Client: The target is a DUF4333 domain-containing protein from Streptomyces sp. TRM68367.

Target sequence: MAAVAGVITYVLAGKDLQHTTLDRLGLKVKVDGHPAVDRTILEARIEGWYNPLPWIGRKIHDVSCPAHLKAVVGTEEMCTARTDDGRVSIPVRVVRIEGDPTKVKVFWKFER

Starting minibinder sequence: SSESKMKYYLDIIEKYAGDKDEELKELIKELKEYLKEPDSDEKRVFAESLSKFEDAVEALLEADEEEYEEIIDVLKHLARKALRKIKKIKKKQ

The predicted pose of the binder on its target:
């Protein structure tokens, strides 16, 4: 039981690393001529994976990201969310980009 | 007509994703209750939300297995935002 709980914790904690295929969702956007991850996707995935178990992250709601995340390695922005104890900042950045020009996959990460 | 289109998309979400996520199922059910006899403010919220719901449903219908989870999260987020707007308006009345 303990070994299984440890593996589950490791896997779910790793969901702070996300990947998004830019031309799949109808929420396609561009920033400075570059493809970008739509801020709605950022908000939705952070809401979904910030607190997957009680000991990973903490309970949040109303995630708000100020901009679309430009698909360039190193791009970063500061999202915010609300908790029972006030607002928290959630840094987000692009880690890696893969795929061909017609189906770009962006690996991005948020920090708990 | 925006209300009719919104109901159409909510029905699709319920059919194709409703048994995949219990929270989404409940959010969609709650939105559909407001659509039965919407007042003018609720109609405005639905009209404002419609294009994003349409885009997300299109993605849902075209999604492969890897993409499905992300689209479910987007649908939940959109539903939460719409409900939050409606409830905020009701609080001020």
């Amino acid at each position: 039981m303990a070994a299984v709980a440890g593996v589950i914790t490791y896997v779910l904690a790793g969901k702070d690393l996300q990947h998004t295929t830019l031309d799949r969702l109808g929420l396609k956007v561009k920033v400075d001529g570059h493809p970008a991850v739509d801020r709605t996707i950022l908000e939705a995935r952070i809401e979904g994976w910030y607190n997957p178990l009680p000991w990973i992250g903490r309970k949040i709601h109303d995630v708000s990201c100020p901009a679309h995340l430009k698909a360039v390695v190193g791009t970063e922005e500061m999202c915010t969310a609300r908790t029972d104890d006030g607002r928290v900042s959630i840094p987000v950045r692009v880690v890696r980009i893969e795929g061909d020009p017609t189906k770009v996959k962006v690996f991005w990460k948020f920090e708990r | 007509s925006s209300e009719s289109k919104m109901k159409y998309y909510l029905d699709i979400i319920e059919k194709y994703a409703g048994d995949k996520d219990e929270e989404l199922k409940e959010l969609i059910k709650e939105l559909k209750e407001y659509l039965k006899e919407p007042d003018s403010d609720e109609k405005r919220v639905f009209a404002e939300s419609l294009s994003k719901f349409e885009d997300a449903v299109e993605a849902l219908l075209e999604a492969d297995e890897e993409e499905y989870e992300e689209i479910i999260d987007v649908l939940k987020h959109l539903a939460r935002k719409a409900l939050r707007k409606i409830k905020k308006i009701k609080k001020k009345q």

Consultant: All the structures and outcomes here are model predictions, and none has been checked by experiment.

Client: The first step is Ala56→Val, in the binder's third helix. What does it do?

Consultant: Ala56 has no lasting contact with the target. The substitution is predicted to improve binding, and this variant becomes the current lead. Val56 rests against Leu27 in a target loop, and the binder's Asp64 gains a salt bridge to target Arg24. The larger nonpolar side chain probably reaches a hydrophobic surface that alanine cannot.

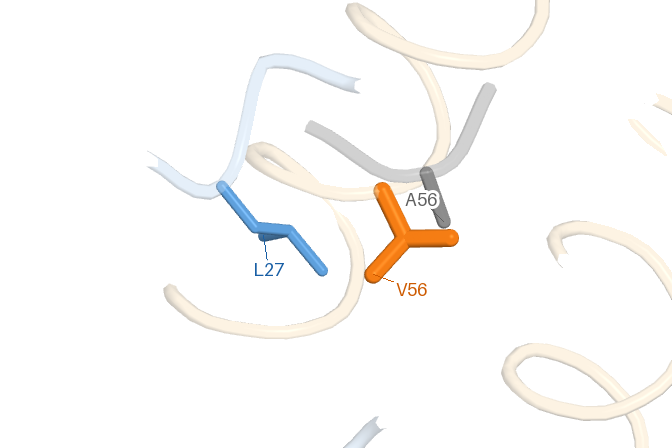
Ala56→Val beside target Leu27, with the old side chain in gray, the new one in orange and target residues in blue. Here and below, any dashes link polar atoms that lie close in one sampled model; the text goes by what most predictions agree on, which may be fewer bonds.

Client: What about Leu61→Ile, in the same helix?

Consultant: Leu61 does not engage the target. Predicted binding is about the same, so the current lead stays. Isoleucine makes no steady contact either, and a similar side chain away from the interface has little to alter.

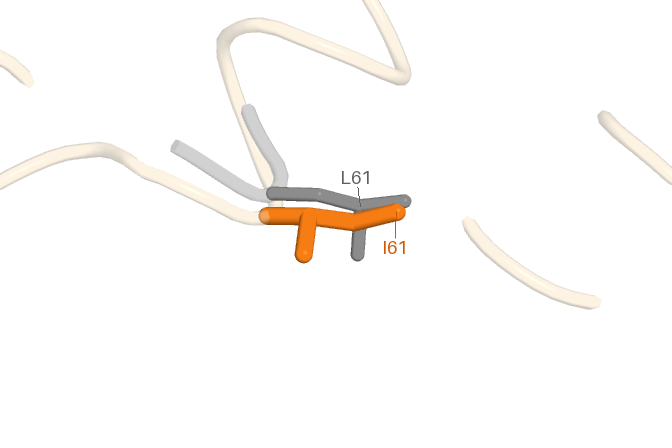
Leu61→Ile, with no target residue near enough to draw.

Client: And Arg84→Tyr, in the binder's fourth helix?

Consultant: Arg84 forms salt bridges with the target's Glu47 and Asp62, and lies against the latter. Predicted affinity falls, and tyrosine is not kept. It finds no stable partner, which suggests that a bulky aromatic ring is a poor match for this acidic edge of the site.

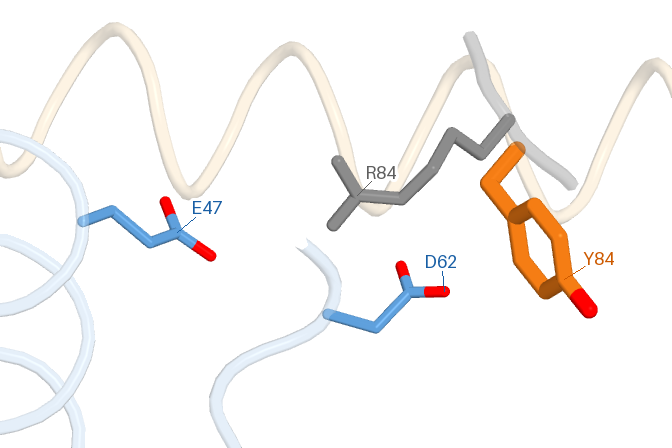
Arg84→Tyr with target Glu47 and Asp62.

Client: How does Arg80→Ile fare, a turn earlier in that helix?

Consultant: Arg80 pairs with Glu47 on a target helix. This variant is far less likely to bind, by the model, and is set aside. Ile80 has no steady target contact, and the binder also loses the contacts of Val56 with target Leu27 and of Arg84 with target Asp62. A short, uncharged side chain cannot replace the salt bridge, whose loss may unsettle the wider interface.

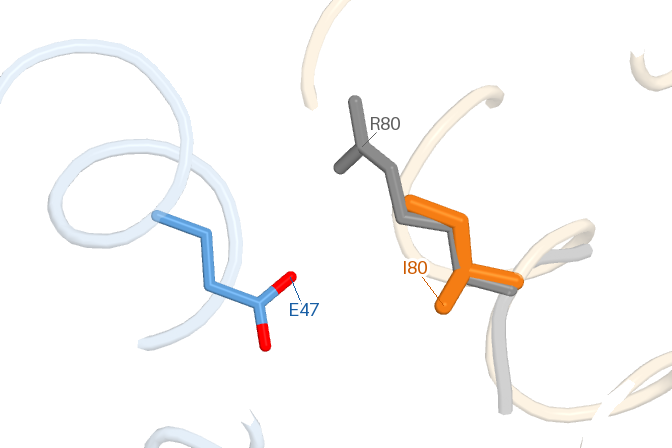
Arg80→Ile with target Glu47.

Client: What happens with Lys81→Trp, next door?

Consultant: The binder's Lys81 only grazes target Glu43. The substitution is predicted to weaken binding severely and is dropped. The model can no longer place the binder with confidence, so there are no new contacts to interpret. A large ring may be hard to accommodate beside an acidic residue that suits a flexible, positive lysine.

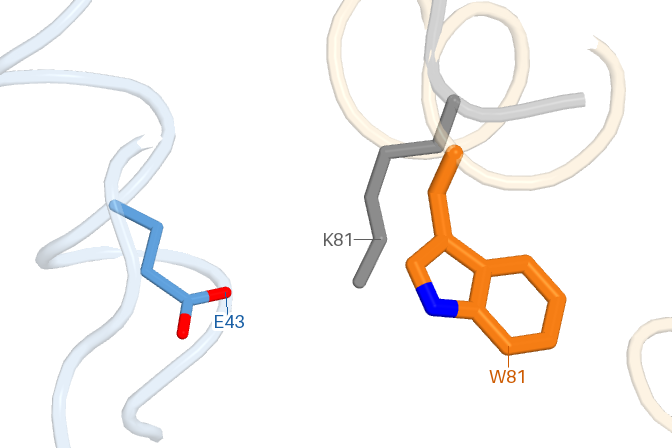
Lys81→Trp with target Glu43.

Client: Back at binder position 84, what does Arg84→Asn do?

Consultant: The arginine it replaces bridges to target Glu47 and Asp62. Predicted affinity is essentially unchanged, and the current lead keeps arginine. Asn84 merely brushes Asp62, so those salt bridges appear dispensable. Tyrosine's penalty therefore probably reflects its bulk or aromatic character more than the missing charge.

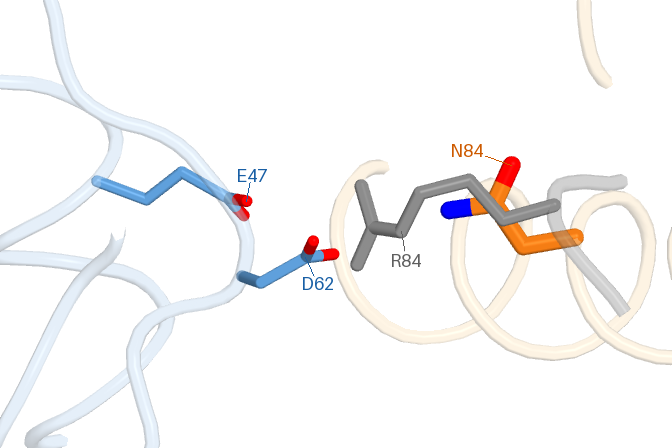
Arg84→Asn with target Glu47 and Asp62.

Client: What about Glu70→Asp, also in the fourth helix?

Consultant: Glu70 hydrogen-bonds to Thr20 on a target strand and nestles against that residue and the target's Leu25, Ile41 and Arg45. Predicted binding is much weaker with aspartate, so glutamate stays. No reliable bound arrangement emerges. The charge is the same, which points to length: a side chain shorter by a methylene may be unable to reach Thr20 while lying along its neighbours.

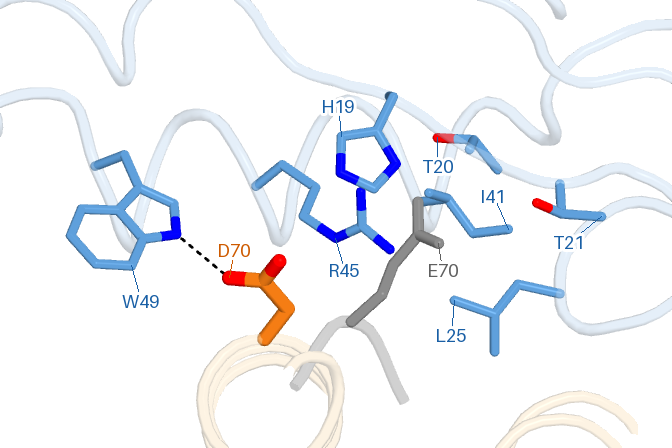
Glu70→Asp with target His19, Thr20, Thr21, Leu25, Ile41, Arg45 and Trp49.

Client: And Asp55→Asn, in the third helix?

Consultant: In the current lead, Asp55 makes only glancing contact with target Leu27. The substitution is predicted to strengthen binding and joins Val56 in the new lead. Asn55 sits against target Gly26 and hydrogen-bonds to its backbone, while the binder's Lys52 gains a hydrogen bond to target Thr40. Val56 slips off target Leu27, and Glu70 lies less closely against target Thr20. A neutral amide, able to donate hydrogen bonds, plausibly suits this loop better than a carboxylate.

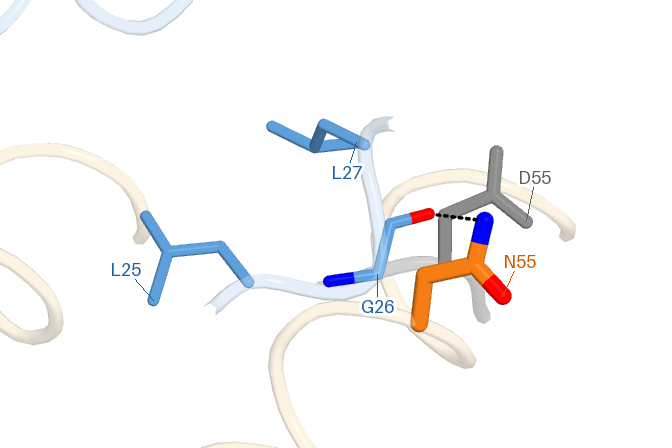
Asp55→Asn with target Leu25, Gly26 and Leu27.

Client: How does Lys81→Phe do on that background?

Consultant: Here the binder's Lys81 forms a salt bridge with target Glu43. Predicted affinity falls sharply, and phenylalanine is not adopted. As with tryptophan, the binder's placement becomes uncertain. Both rings remove a positive charge and add nonpolar bulk beside an acid, and either effect could be responsible.

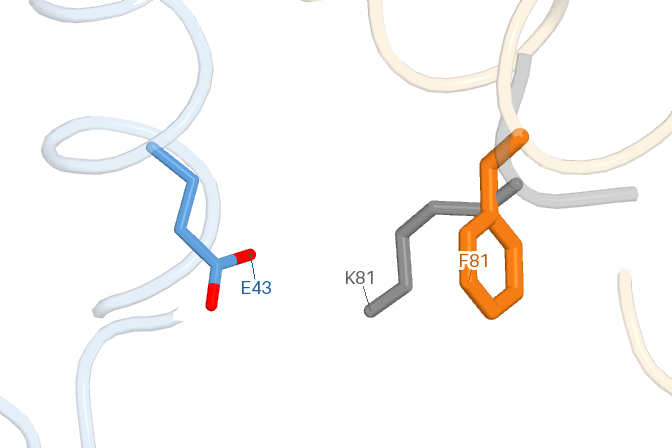
Lys81→Phe with target Glu43.

Client: What of Lys88→Arg, farther along the fourth helix?

Consultant: Lys88 has no steady partner on the target. The variant is about as likely to bind as the current lead, by the model, so lysine stays. Arginine keeps the charge and likewise makes no lasting contact, so the position seems to lie beyond the interface.

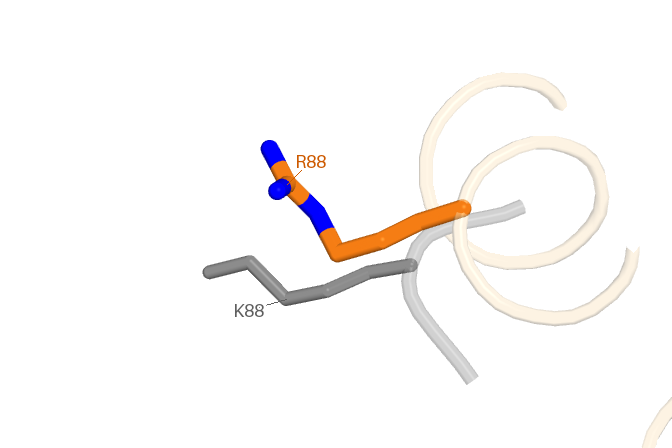
Lys88→Arg, with no target residue within drawing range.

Client: What does His77→Arg do?

Consultant: The binder's His77 hydrogen-bonds to target Glu43 and Glu47 and fits against both, as well as Ala44. Arginine is predicted to impair binding greatly and is not carried forward. The model finds no dependable way to seat this variant. Although a positive charge looks attractive between glutamates, the compact histidine ring probably offers a fit and hydrogen-bond geometry that long arginine cannot copy.

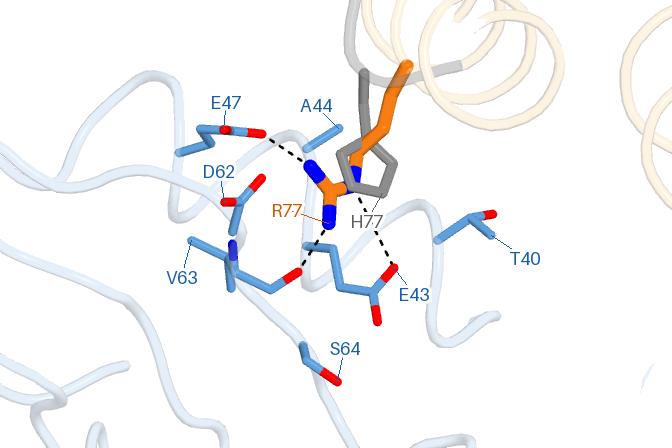
His77→Arg with target Thr40, Glu43, Ala44, Glu47, Asp62, Val63 and Ser64.

Client: And Glu70→Asn?

Consultant: In the current lead, the binder's Glu70 hydrogen-bonds to target Thr20 and leans on target Leu25 and Arg45. The variant is much less likely to bind, by the model, and glutamate remains. Again the bound arrangement is unresolved. Asparagine and aspartate differ in charge but are both shorter than glutamate, which supports the inference that reach matters here.

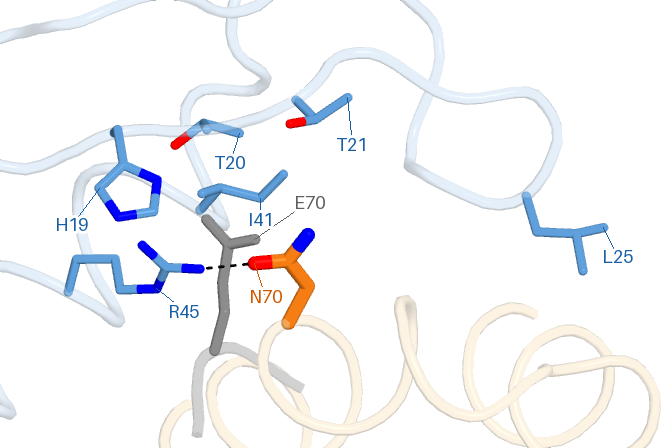
Glu70→Asn with target His19, Thr20, Thr21, Leu25, Ile41 and Arg45.

Client: What happens with Val56→Arg, back in the third helix?

Consultant: At this point Val56 just skims target Leu25. Predicted binding is far weaker with arginine, so valine is retained. Arg56 does contact target Leu27 and forms a salt bridge with target Asp38, while the binder's Glu66 gains a hydrogen bond to target His19 and Glu70 settles against target Thr20. However, the binder's Lys52 loses its bond to target Thr40, and its Glu69 loses links to target Lys15 and Arg45. The contacts alone do not explain so large a drop, though the long side chain may shift the binder unfavorably.

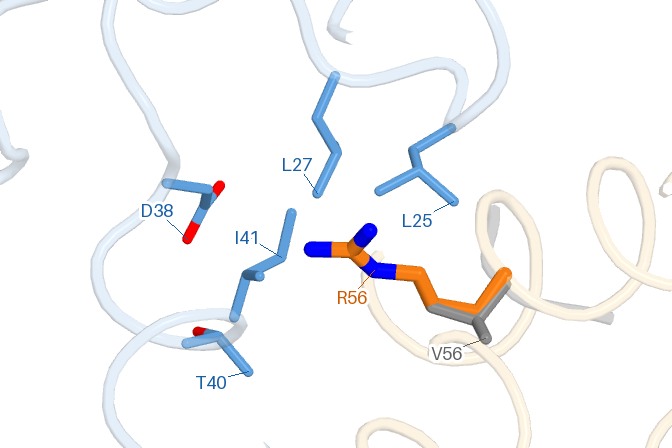
Val56→Arg with target Leu25, Leu27, Asp38, Thr40 and Ile41.

Client: How about Glu67→Asp, early in the fourth helix?

Consultant: Glu67 lies against Arg24 in a target loop and forms a salt bridge with it. Predicted affinity rises, and Asp67 enters the current lead alongside Asn55 and Val56. Aspartate keeps the salt bridge, the binder's Glu66 now pairs with Arg24 too, and its Glu70 regains close contact with target Thr20 and Ile41. The shorter acid may let this end of the helix settle more snugly.

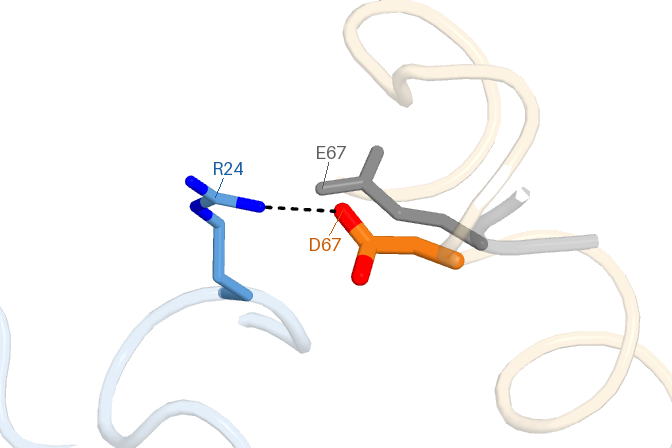
Glu67→Asp with target Arg24.

Client: With Asp67 in place, what does Lys81→Phe do?

Consultant: The binder's Lys81 still pairs with target Glu43. Phenylalanine is predicted to weaken binding, though less drastically than before, and is again left out. This time the complex can be modelled, and Phe81 has no steady target contact. It appears to give up the salt bridge for nothing in return.

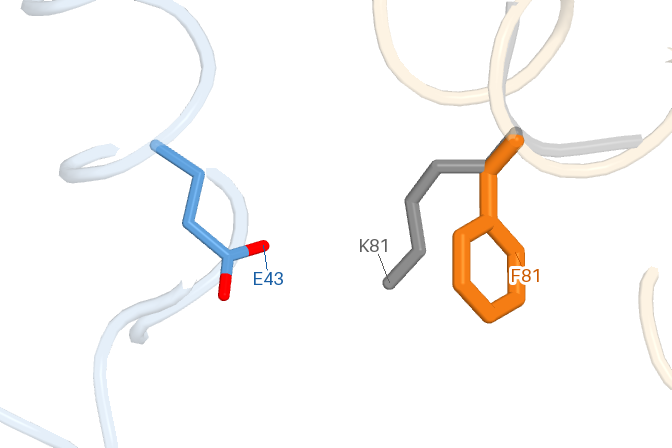
Lys81→Phe with target Glu43.

Client: And Val74→Asn, in the middle of the fourth helix?

Consultant: Val74 sits against the target's nonpolar Leu25, Ile41 and Ala44. Predicted affinity falls steeply, so valine stays. The model cannot settle on a position for the binder. Burying a polar amide in this hydrophobic patch would probably strip away its water without supplying good hydrogen-bond partners.

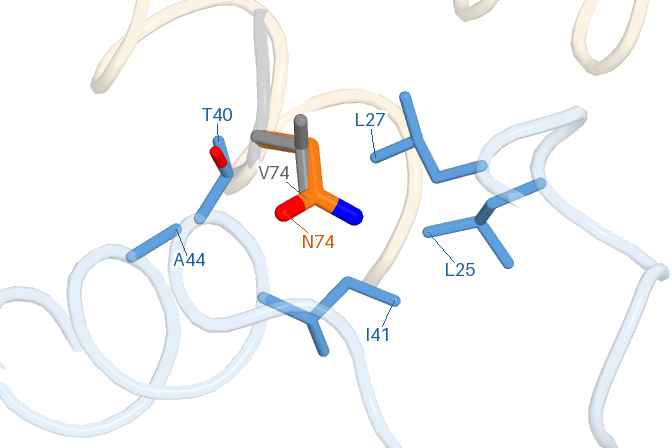
Val74→Asn, laid onto the earlier design's pose, with target Leu25, Leu27, Thr40, Ile41 and Ala44.

Client: What does Lys88→Arg do in the current lead?

Consultant: The binder's Lys88 still makes no regular contact with the target. Predicted binding is effectively unchanged, and the lead stands. Arginine again finds no partner, consistent with a position outside the binding surface.

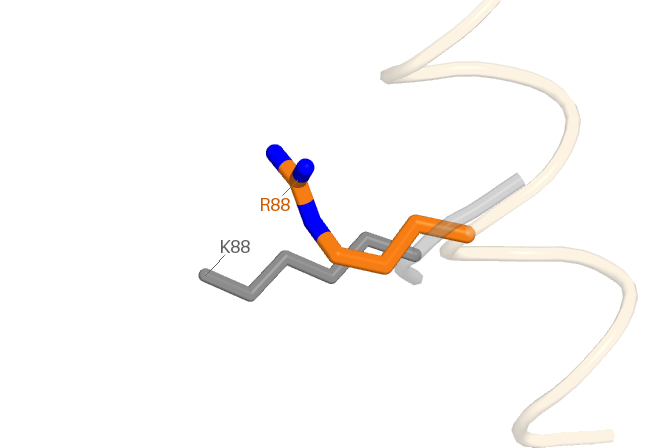
Lys88→Arg, with no target residue close enough to show.

Client: And His77→Arg on this background?

Consultant: The binder's His77 retains its hydrogen bonds to target Glu43 and Glu47 and its contact with Ala44. Predicted binding is again much weaker, and histidine is kept. The variant has no trustworthy docked arrangement. The same result on both backgrounds suggests a local mismatch in shape.

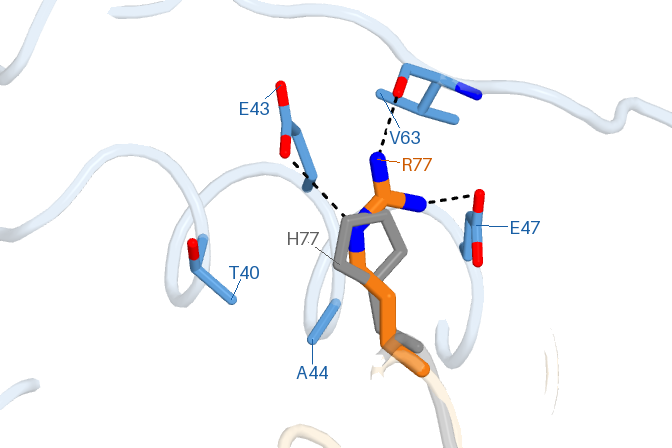
His77→Arg with target Thr40, Glu43, Ala44, Glu47 and Val63.

Client: Which design comes out best overall?

Consultant: The one carrying Asp55→Asn + Ala56→Val + Glu67→Asp. It is far more likely to bind than the starting design, by the model, and its interface is predicted with confidence. In this complex Val56 is back against target Leu27, while Asn55's bond to target Gly26 is not among the steady contacts, so that explanation remains tentative.

Final sequence: SSESKMKYYLDIIEKYAGDKDEELKELIKELKEYLKEPDSDEKRVFAESLSKFENVVEALLEADEEDYEEIIDVLKHLARKALRKIKKIKKKQ

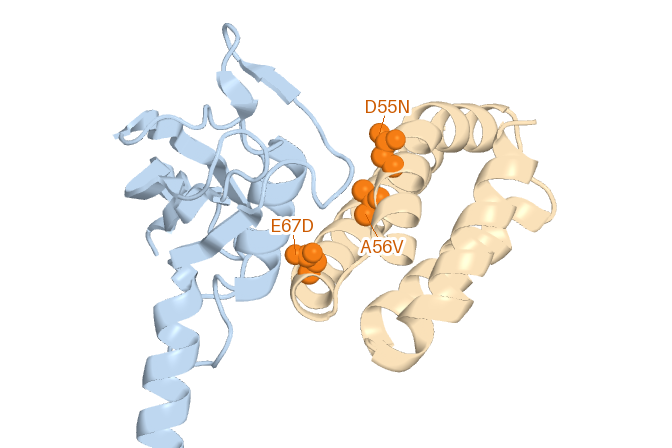
The whole final complex, with the target in pale blue, the binder in pale orange and the side chains that differ from the start as orange spheres.

Client: So what does this target want from a binder?

Consultant: The predictions favor an interface carried mainly by the binder's fourth helix, with a nonpolar centre. Val74 covers target Leu25, Ile41 and Ala44, while the binder's Ala59 and Ile71 also meet Leu25. On the third helix, they favor a modest hydrophobic residue at 56, facing target Leu27, and a neutral amide at 55.

On one side, they favor acids facing the target's basic residues: binder Glu66 and the short Asp67 at Arg24, and binder Glu69 and Asp73 at Arg45, although of these only position 67 is varied. Binder position 70 appears to need glutamate's length to reach target Thr20. On the other side, the target's Glu43 and Glu47 are best met by the binder's compact His77 and positive Arg80 and Lys81.

The predictions argue against shortening binder position 70, making 74 polar, putting arginine at 56 or 77, putting isoleucine at 80, or placing aromatic rings at 81 or 84. Position 84 tolerates a small polar residue, and conservative swaps at 61 and 88 make little difference.